Designing a nanobody against TsaE

The target was the tRNA threonylcarbamoyladenosine biosynthesis protein TsaE from Hahellaceae: MKVIIDTISALDQFAAVCAAKLQLVMNQTGLVTVYLKGDLGSGKTTFSQHLLKHFGFAGNVKSPTYTLVETYELDTLSVNHFDLYRLDDPEELEYMGIRDYFVVPDQEPAQGLRRALLNVVEWPERGQEVLPSPDISLCFSFDGHRRTVTLDEAADTLTQDIAQTLQENTDVAIQ

The starting nanobody, numbered sequentially along its chain, was: EVQLVESGGGLVQAGGSLRLSCVASGIDIRNNSMAWYRQPPGNERDWVATIQEDFTVYADSVKGRFTVSRDNAKNTLYLQMNSLEPEDTATYYCWDLTNAIWGQGTLVTVSS

The two are predicted to dock like this:
């Protein structure tokens, strides 16, 4: 399925559906991993901005192209935003201790404060040998001056649920 | 038939308050991910707030002034709007993100 992102409203609604469905996964497992694929300027970072807004982040999201990772602490979750565009050798991820970013808390805190973990990875193909499998992959593309996002409905239950929800939305264009 | 019906909109003075309701028919919205959006005149729909089972999140422009709640016994979603400003003038919509169903909207006009 292909989602057409021709307005800020369409992008925002798409991100809202994603946030709602990703929260369900985090409620069950404590961790969700999202891959953002696509060329420079295809909309990955803009999507990340809207996604984090729907999780309550009020700041600016910039892709951490040079630092590889930026961490955000929100009220109910922690977010690690990766950009692997400049990664020369996947083993660099091992040296930075990447596995620590994908650790699910083993125990619940005594006060019931459980911080779910959202990992958003731009350019995941640069680290494919080291990175864990994602819960969802989004492929951002250009269609003239518009951006599109491709979801593989056959890939997993989460992707199918998002795709079905978007097909029933009259304000979001779907091919 | 499945539908969401918003009500409680109207004309209010700046600094005033309104409570919007969104009543669901033909579906159970208990534990669904629900949202409020608004469409200012001549503009696209803007996100206002989302409520999920464990949390509520608000757009920066309304944080501290608006409160989302729901009454599962009445199958109803609420938006309490306080300290209203002219920039809050819009048609307000509820959205069931779980079932992808929009309401028809209720108009709020805030006069200066």

Every structure and binding effect described here was predicted by computation, not measured.

1. The first candidate carried S33P in CDR1, where serine had only grazed target Ala20. The change was expected to enhance affinity, and this became the parent sequence. Proline packed against Ala20, while the backbone of binder Thr98 gained hydrogen bonds to target Lys21 and Thr165. The rigid, nonpolar ring probably suited the small methyl group of alanine better than a hydroxyl did.

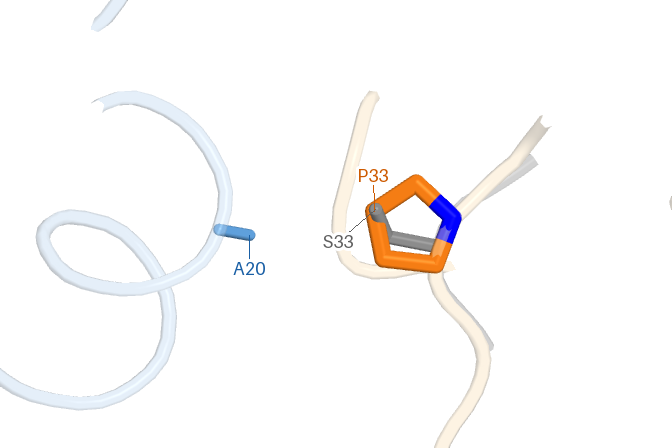
S33P beside target Ala20, with the old side chain in gray, the new one in orange and target residues in blue. Here and below, any dashes link polar atoms that lie close in one sampled model; the text follows the consensus of the predictions, so the two can differ.

2. W95E replaced a CDR3 tryptophan that rested on target Gln13 and Val17. A large reduction in affinity was expected. No reliable binding arrangement emerged, plausibly because a charged glutamate could not substitute for a broad aromatic surface on this helix.

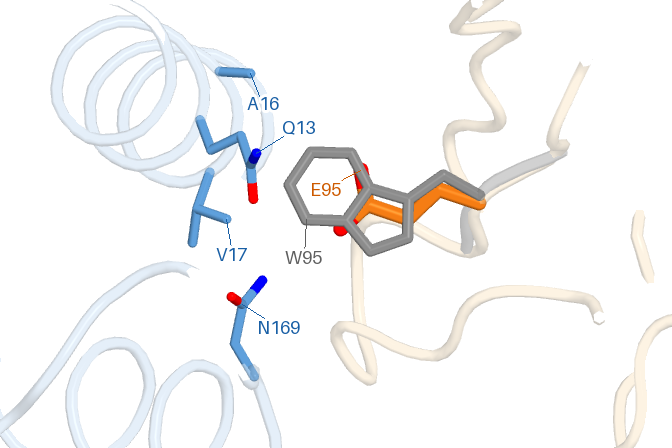
W95E overlaid on the parent's pose, with target Gln13, Ala16, Val17 and Asn169.

3. In CDR2, Val57 lay against target Gly56, and the next change was V57K. It was expected to reduce affinity sharply. The complex could not be modelled with confidence, but a long, positive side chain may have been unwelcome near target Lys53.

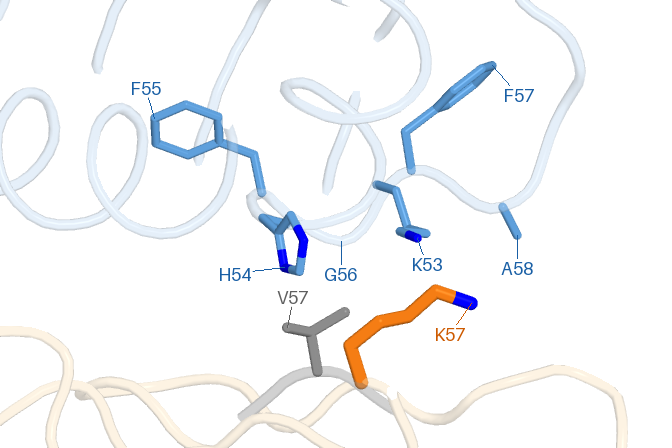
V57K beside the target stretch from Lys53 to Ala58.

4. L97W altered the CDR3 leucine that covered target Ala16 and Ala20. Expected affinity fell steeply. The nanobody had no dependable placement, suggesting that the bulky indole did not fit where leucine met the helix.

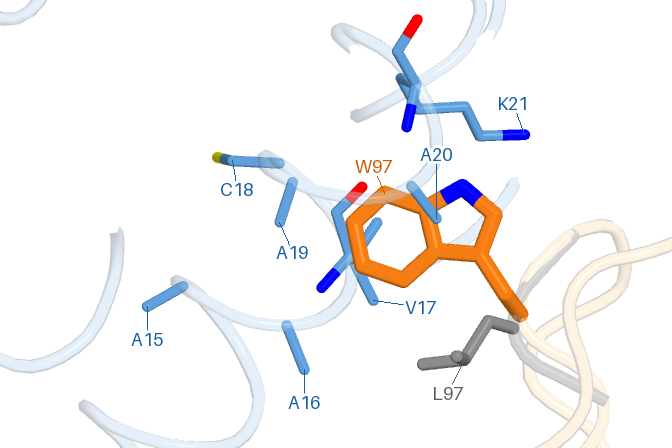
L97W overlaid on the parent's pose, with target residues Ala15 to Lys21.

5. Ala100, also in CDR3, touched target Thr165 before the change A100Q. This candidate was expected to bind much more weakly. Its position on the target was uncertain, and there may have been too little room for a longer, polar side chain.

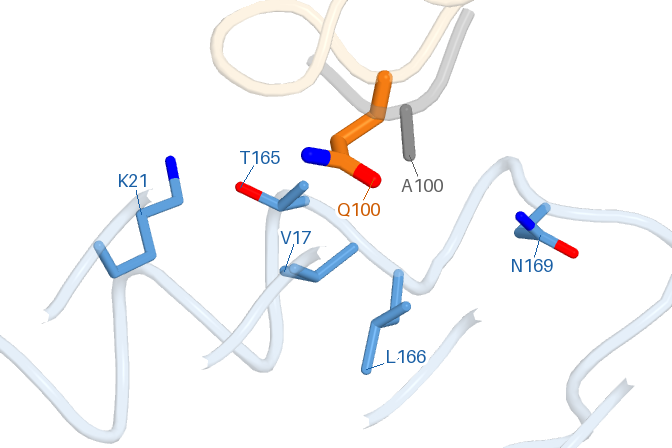
A100Q overlaid on the parent's pose, with target Val17, Lys21, Thr165 and Asn169.

6. A100V put a branched, nonpolar residue in place of the same alanine on target Thr165. It was expected to reduce affinity, though less severely than glutamine. Valine kept Thr165 and also reached target Glu168 and Asn169. The extra contact brought no benefit, which hinted that even modest bulk crowded this spot.

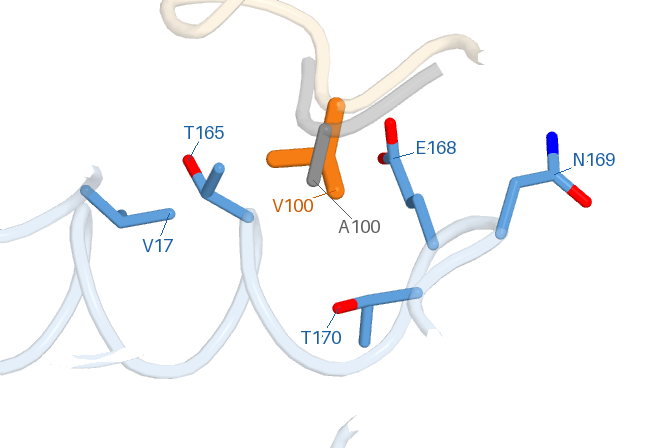
A100V with target Thr165, Glu168 and Asn169.

7. With L97K, lysine replaced the leucine lying on target Ala16 and Ala20. A marked loss of affinity was expected. No credible complex was obtained, perhaps because the charge faced nonpolar alanines, with the like charge of target Lys21 nearby.

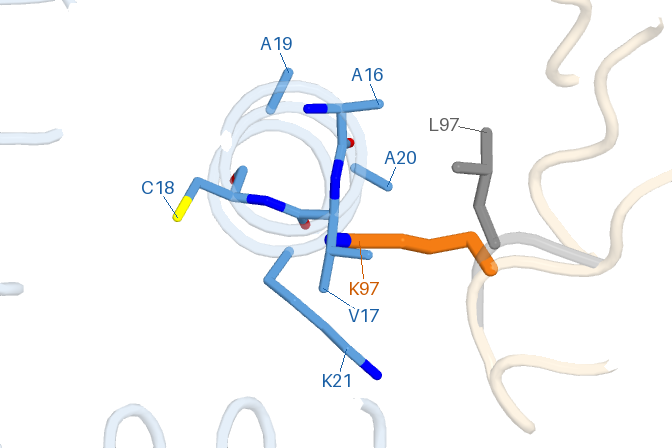
L97K overlaid on the parent's pose, with target residues Ala16 to Lys21.

8. This candidate combined P33V, F55L and A100V. Binder Pro33 had packed on target Ala20 and binder Ala100 on target Thr165, while binder Phe55 had brushed the target's His54, Phe55 and Thr76. Together the changes were expected to reduce affinity greatly. The binding mode was unresolved. A100V had been unfavorable alone, but the shares of the other two could not be separated.

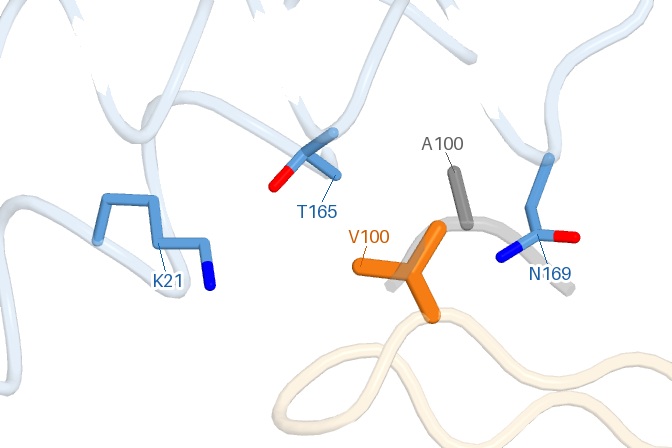
A100V, one change in this candidate, with target Lys21, Thr165 and Asn169.

9. L97F set a phenyl ring where leucine had met target Ala16 and Ala20. Affinity was expected to drop substantially. Again there was no trustworthy pose. With tryptophan and lysine also disfavored, the site seemed to need leucine's size and shape as well as its hydrophobicity.

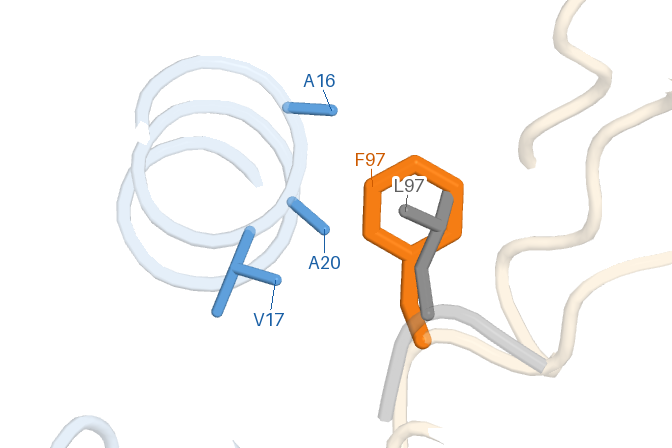
L97F overlaid on the parent's pose, with target Ala16, Val17 and Ala20.

10. E53I, D54G and F55N were made together in CDR2. Binder Glu53 had skimmed target Asn27, Asp54 had no lasting contact, and binder Phe55 had lightly touched the target's His54, Phe55 and Thr76. The set was expected to enhance affinity greatly and became the parent sequence. Ile53 grazed target Thr76, Gly54 still had no steady partner, and Asn55 packed on target Gly56. Binder Thr50 gained a hydrogen bond to target His54, and binder Gln52 gained one to that histidine's backbone. A less acidic, more flexible loop may have settled closer to the target, though no single change could be credited.

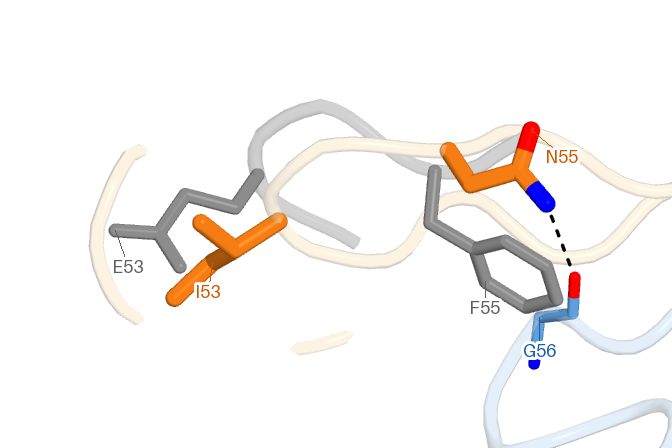
F55N and E53I with target Gly56, the earlier binder overlaid on the new pose.

11. Next came T50N, G54A and V57S. Binder Thr50 had packed on and hydrogen-bonded to target His54, Gly54 had no steady contact, and Val57 had covered target Lys53, Gly56, Phe57 and Ala58. The combination was expected to weaken binding considerably. Asn50 kept the hydrogen bond without the packing, Ala54 found no partner, and Ser57 only brushed Lys53 and Gly56. Lost nonpolar contact was a likely cause, although the added methyl at position 54 could also have strained the loop.

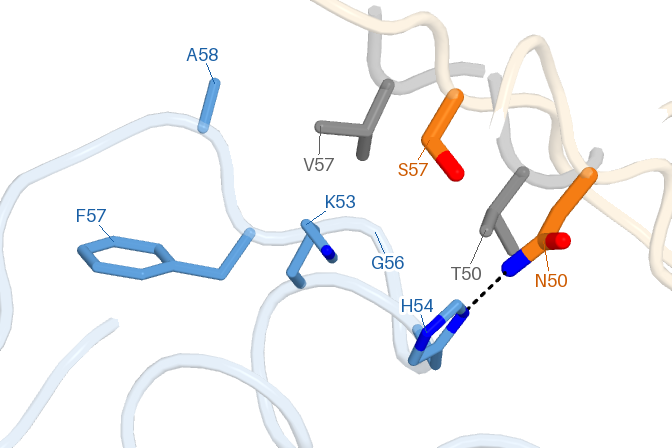
V57S and T50N with target Lys53, His54, Gly56, Phe57 and Ala58.

12. A100R exchanged the alanine on target Thr165 for arginine. The expected result was a large fall in affinity. Arginine formed salt bridges with target Asp161 and Glu168 and a hydrogen bond to Gln164, but sat near the positive charge of Lys21. The nanobody shifted and made some new contacts, while binder Tyr37 lost its hydrogen bond to target Asp12, and binder Glu44 and Arg45 lost their contacts with target Ser9. As with glutamine and valine, added size seemed to be the problem, here apparently displacing the framework.

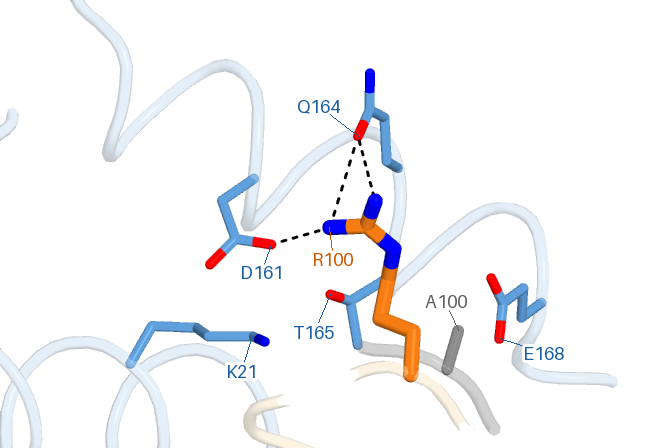
A100R with target Lys21, Asp161, Gln164, Thr165 and Glu168, the earlier binder overlaid on the new pose.

13. V57T swapped a methyl for a hydroxyl on the valine that covered target Lys53, Gly56, Phe57 and Ala58. It was expected to reduce affinity. Threonine hydrogen-bonded to the Lys53 backbone and still packed on Gly56 and Ala58, but no longer on Phe57, and binder Pro33 came off target Ala20. The polar bond apparently did not repay the lost packing.

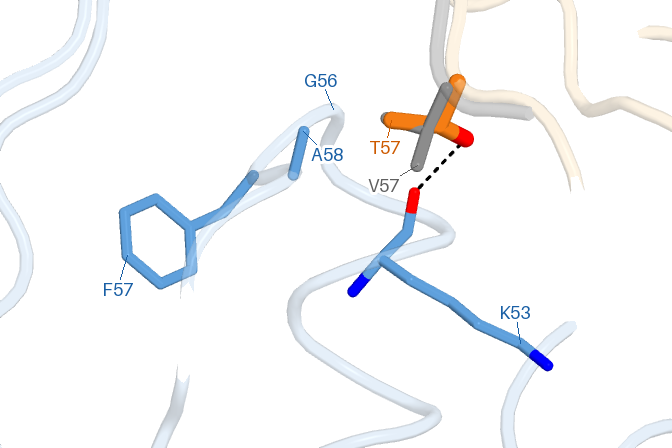
V57T with target Lys53, Gly56, Phe57 and Ala58.

14. V57Y placed tyrosine where valine had rested on that same target patch. Lower affinity was expected here too. Tyrosine reached other partners, hydrogen-bonding to target Gln23 and Thr76 and packing on target Phe55. Binder Glu44 and Ala100 gained contacts, but binder Thr50 and Gln52 lost their hydrogen bonds to target His54, as did binder Arg45 to target Ser9. Across the variants, a compact, nonpolar residue seemed to fit position 57 best.

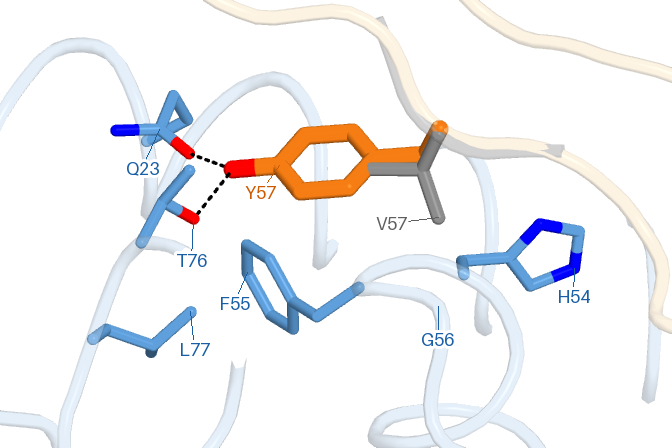
V57Y with target Gln23, His54, Phe55 and Thr76, the earlier binder overlaid on the new pose.

15. Q52N shortened a CDR2 glutamine that hydrogen-bonded to the backbone of target His54 and packed on target Phe55. The change was expected to enhance affinity and was carried into the parent sequence. Asparagine gave up the Phe55 packing but kept the backbone bond and added one to target Gln23, while binder Leu97 gained packing on His54. The shorter amide probably bridged its partners more snugly.

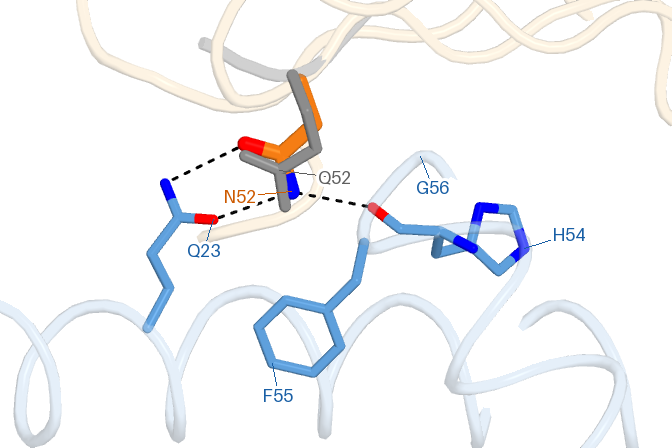
Q52N with target Gln23, His54, Phe55 and Gly56.

16. I53E and N55F restored two starting residues, alongside T98D in CDR3. Binder Ile53 had grazed target Gln23 and Thr76, Asn55 had packed on target Gly56, and the Thr98 backbone had hydrogen-bonded to target Lys21. This candidate was expected to lose much affinity. Asp98 kept the backbone bond and added a salt bridge to Lys21, Glu53 hydrogen-bonded to target Asn27, and binder Phe55 made only glancing contacts. Binder Leu97 regained target Ala20, but Thr50 lost its hold on target His54 and Tyr37 its packing on target Asp12. The reversions may have undone the fit of CDR2, but their effect could not be separated from that of T98D.

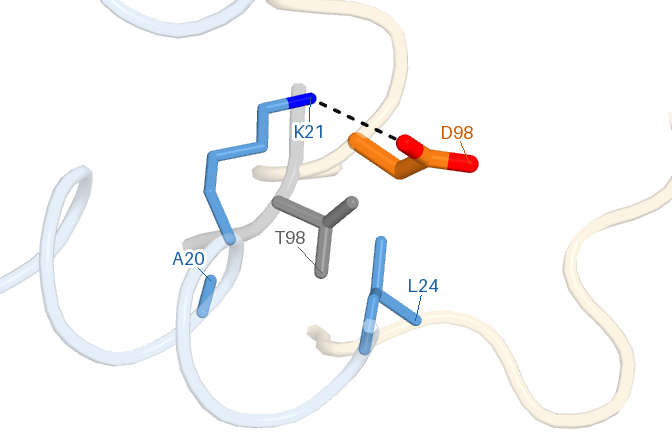
T98D with target Ala20, Lys21 and Leu24.

The best design was candidate 15, which carried S33P, Q52N, E53I, D54G and F55N. It had a confidently modelled interface and was expected to bind far more strongly than the starting nanobody.

Its sequence was: EVQLVESGGGLVQAGGSLRLSCVASGIDIRNNPMAWYRQPPGNERDWVATINIGNTVYADSVKGRFTVSRDNAKNTLYLQMNSLEPEDTATYYCWDLTNAIWGQGTLVTVSS

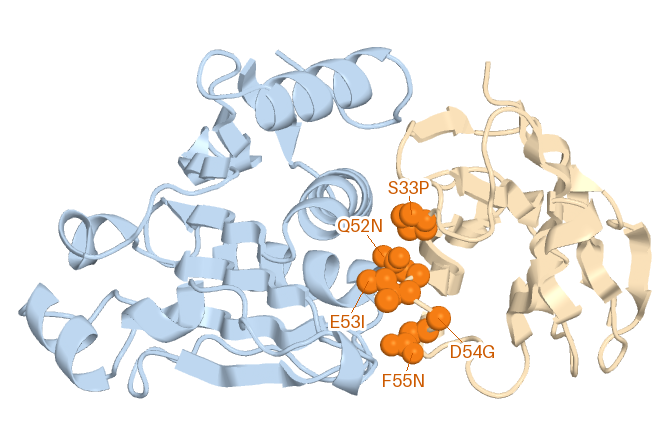
The final complex, with the target in pale blue, the binder in pale orange and side chains that differ from the start as orange spheres.

The predictions favored nonpolar cover for the target helix bearing Gln13, Ala16, Val17 and Ala20, supplied by the binder's large aromatic Trp95, aliphatic Leu97 and compact Pro33, with Trp102 also on Gln13. Around target His54 they favored short polar side chains, with binder Thr50 bonding to the histidine and Asn52 linking its backbone to target Gln23. Beside these, a small hydrophobic Val57 suited target Gly56 and Ala58, and the binder's Ile53, Gly54 and Asn55 were favored as a set.

The best model also kept polar anchors: binder Tyr37 to target Asp12, Glu44 to target Thr7, Arg45 to target Ser9 and Asp171, and the Thr98 backbone to target Lys21. The predictions disfavored glutamate at binder position 95, aromatic or positive residues at 97, polar or bulky residues at 57, and every tested enlargement of Ala100. New hydrogen bonds and salt bridges did not improve expected affinity when they came at the cost of the contacts at target His54 or those made by the framework.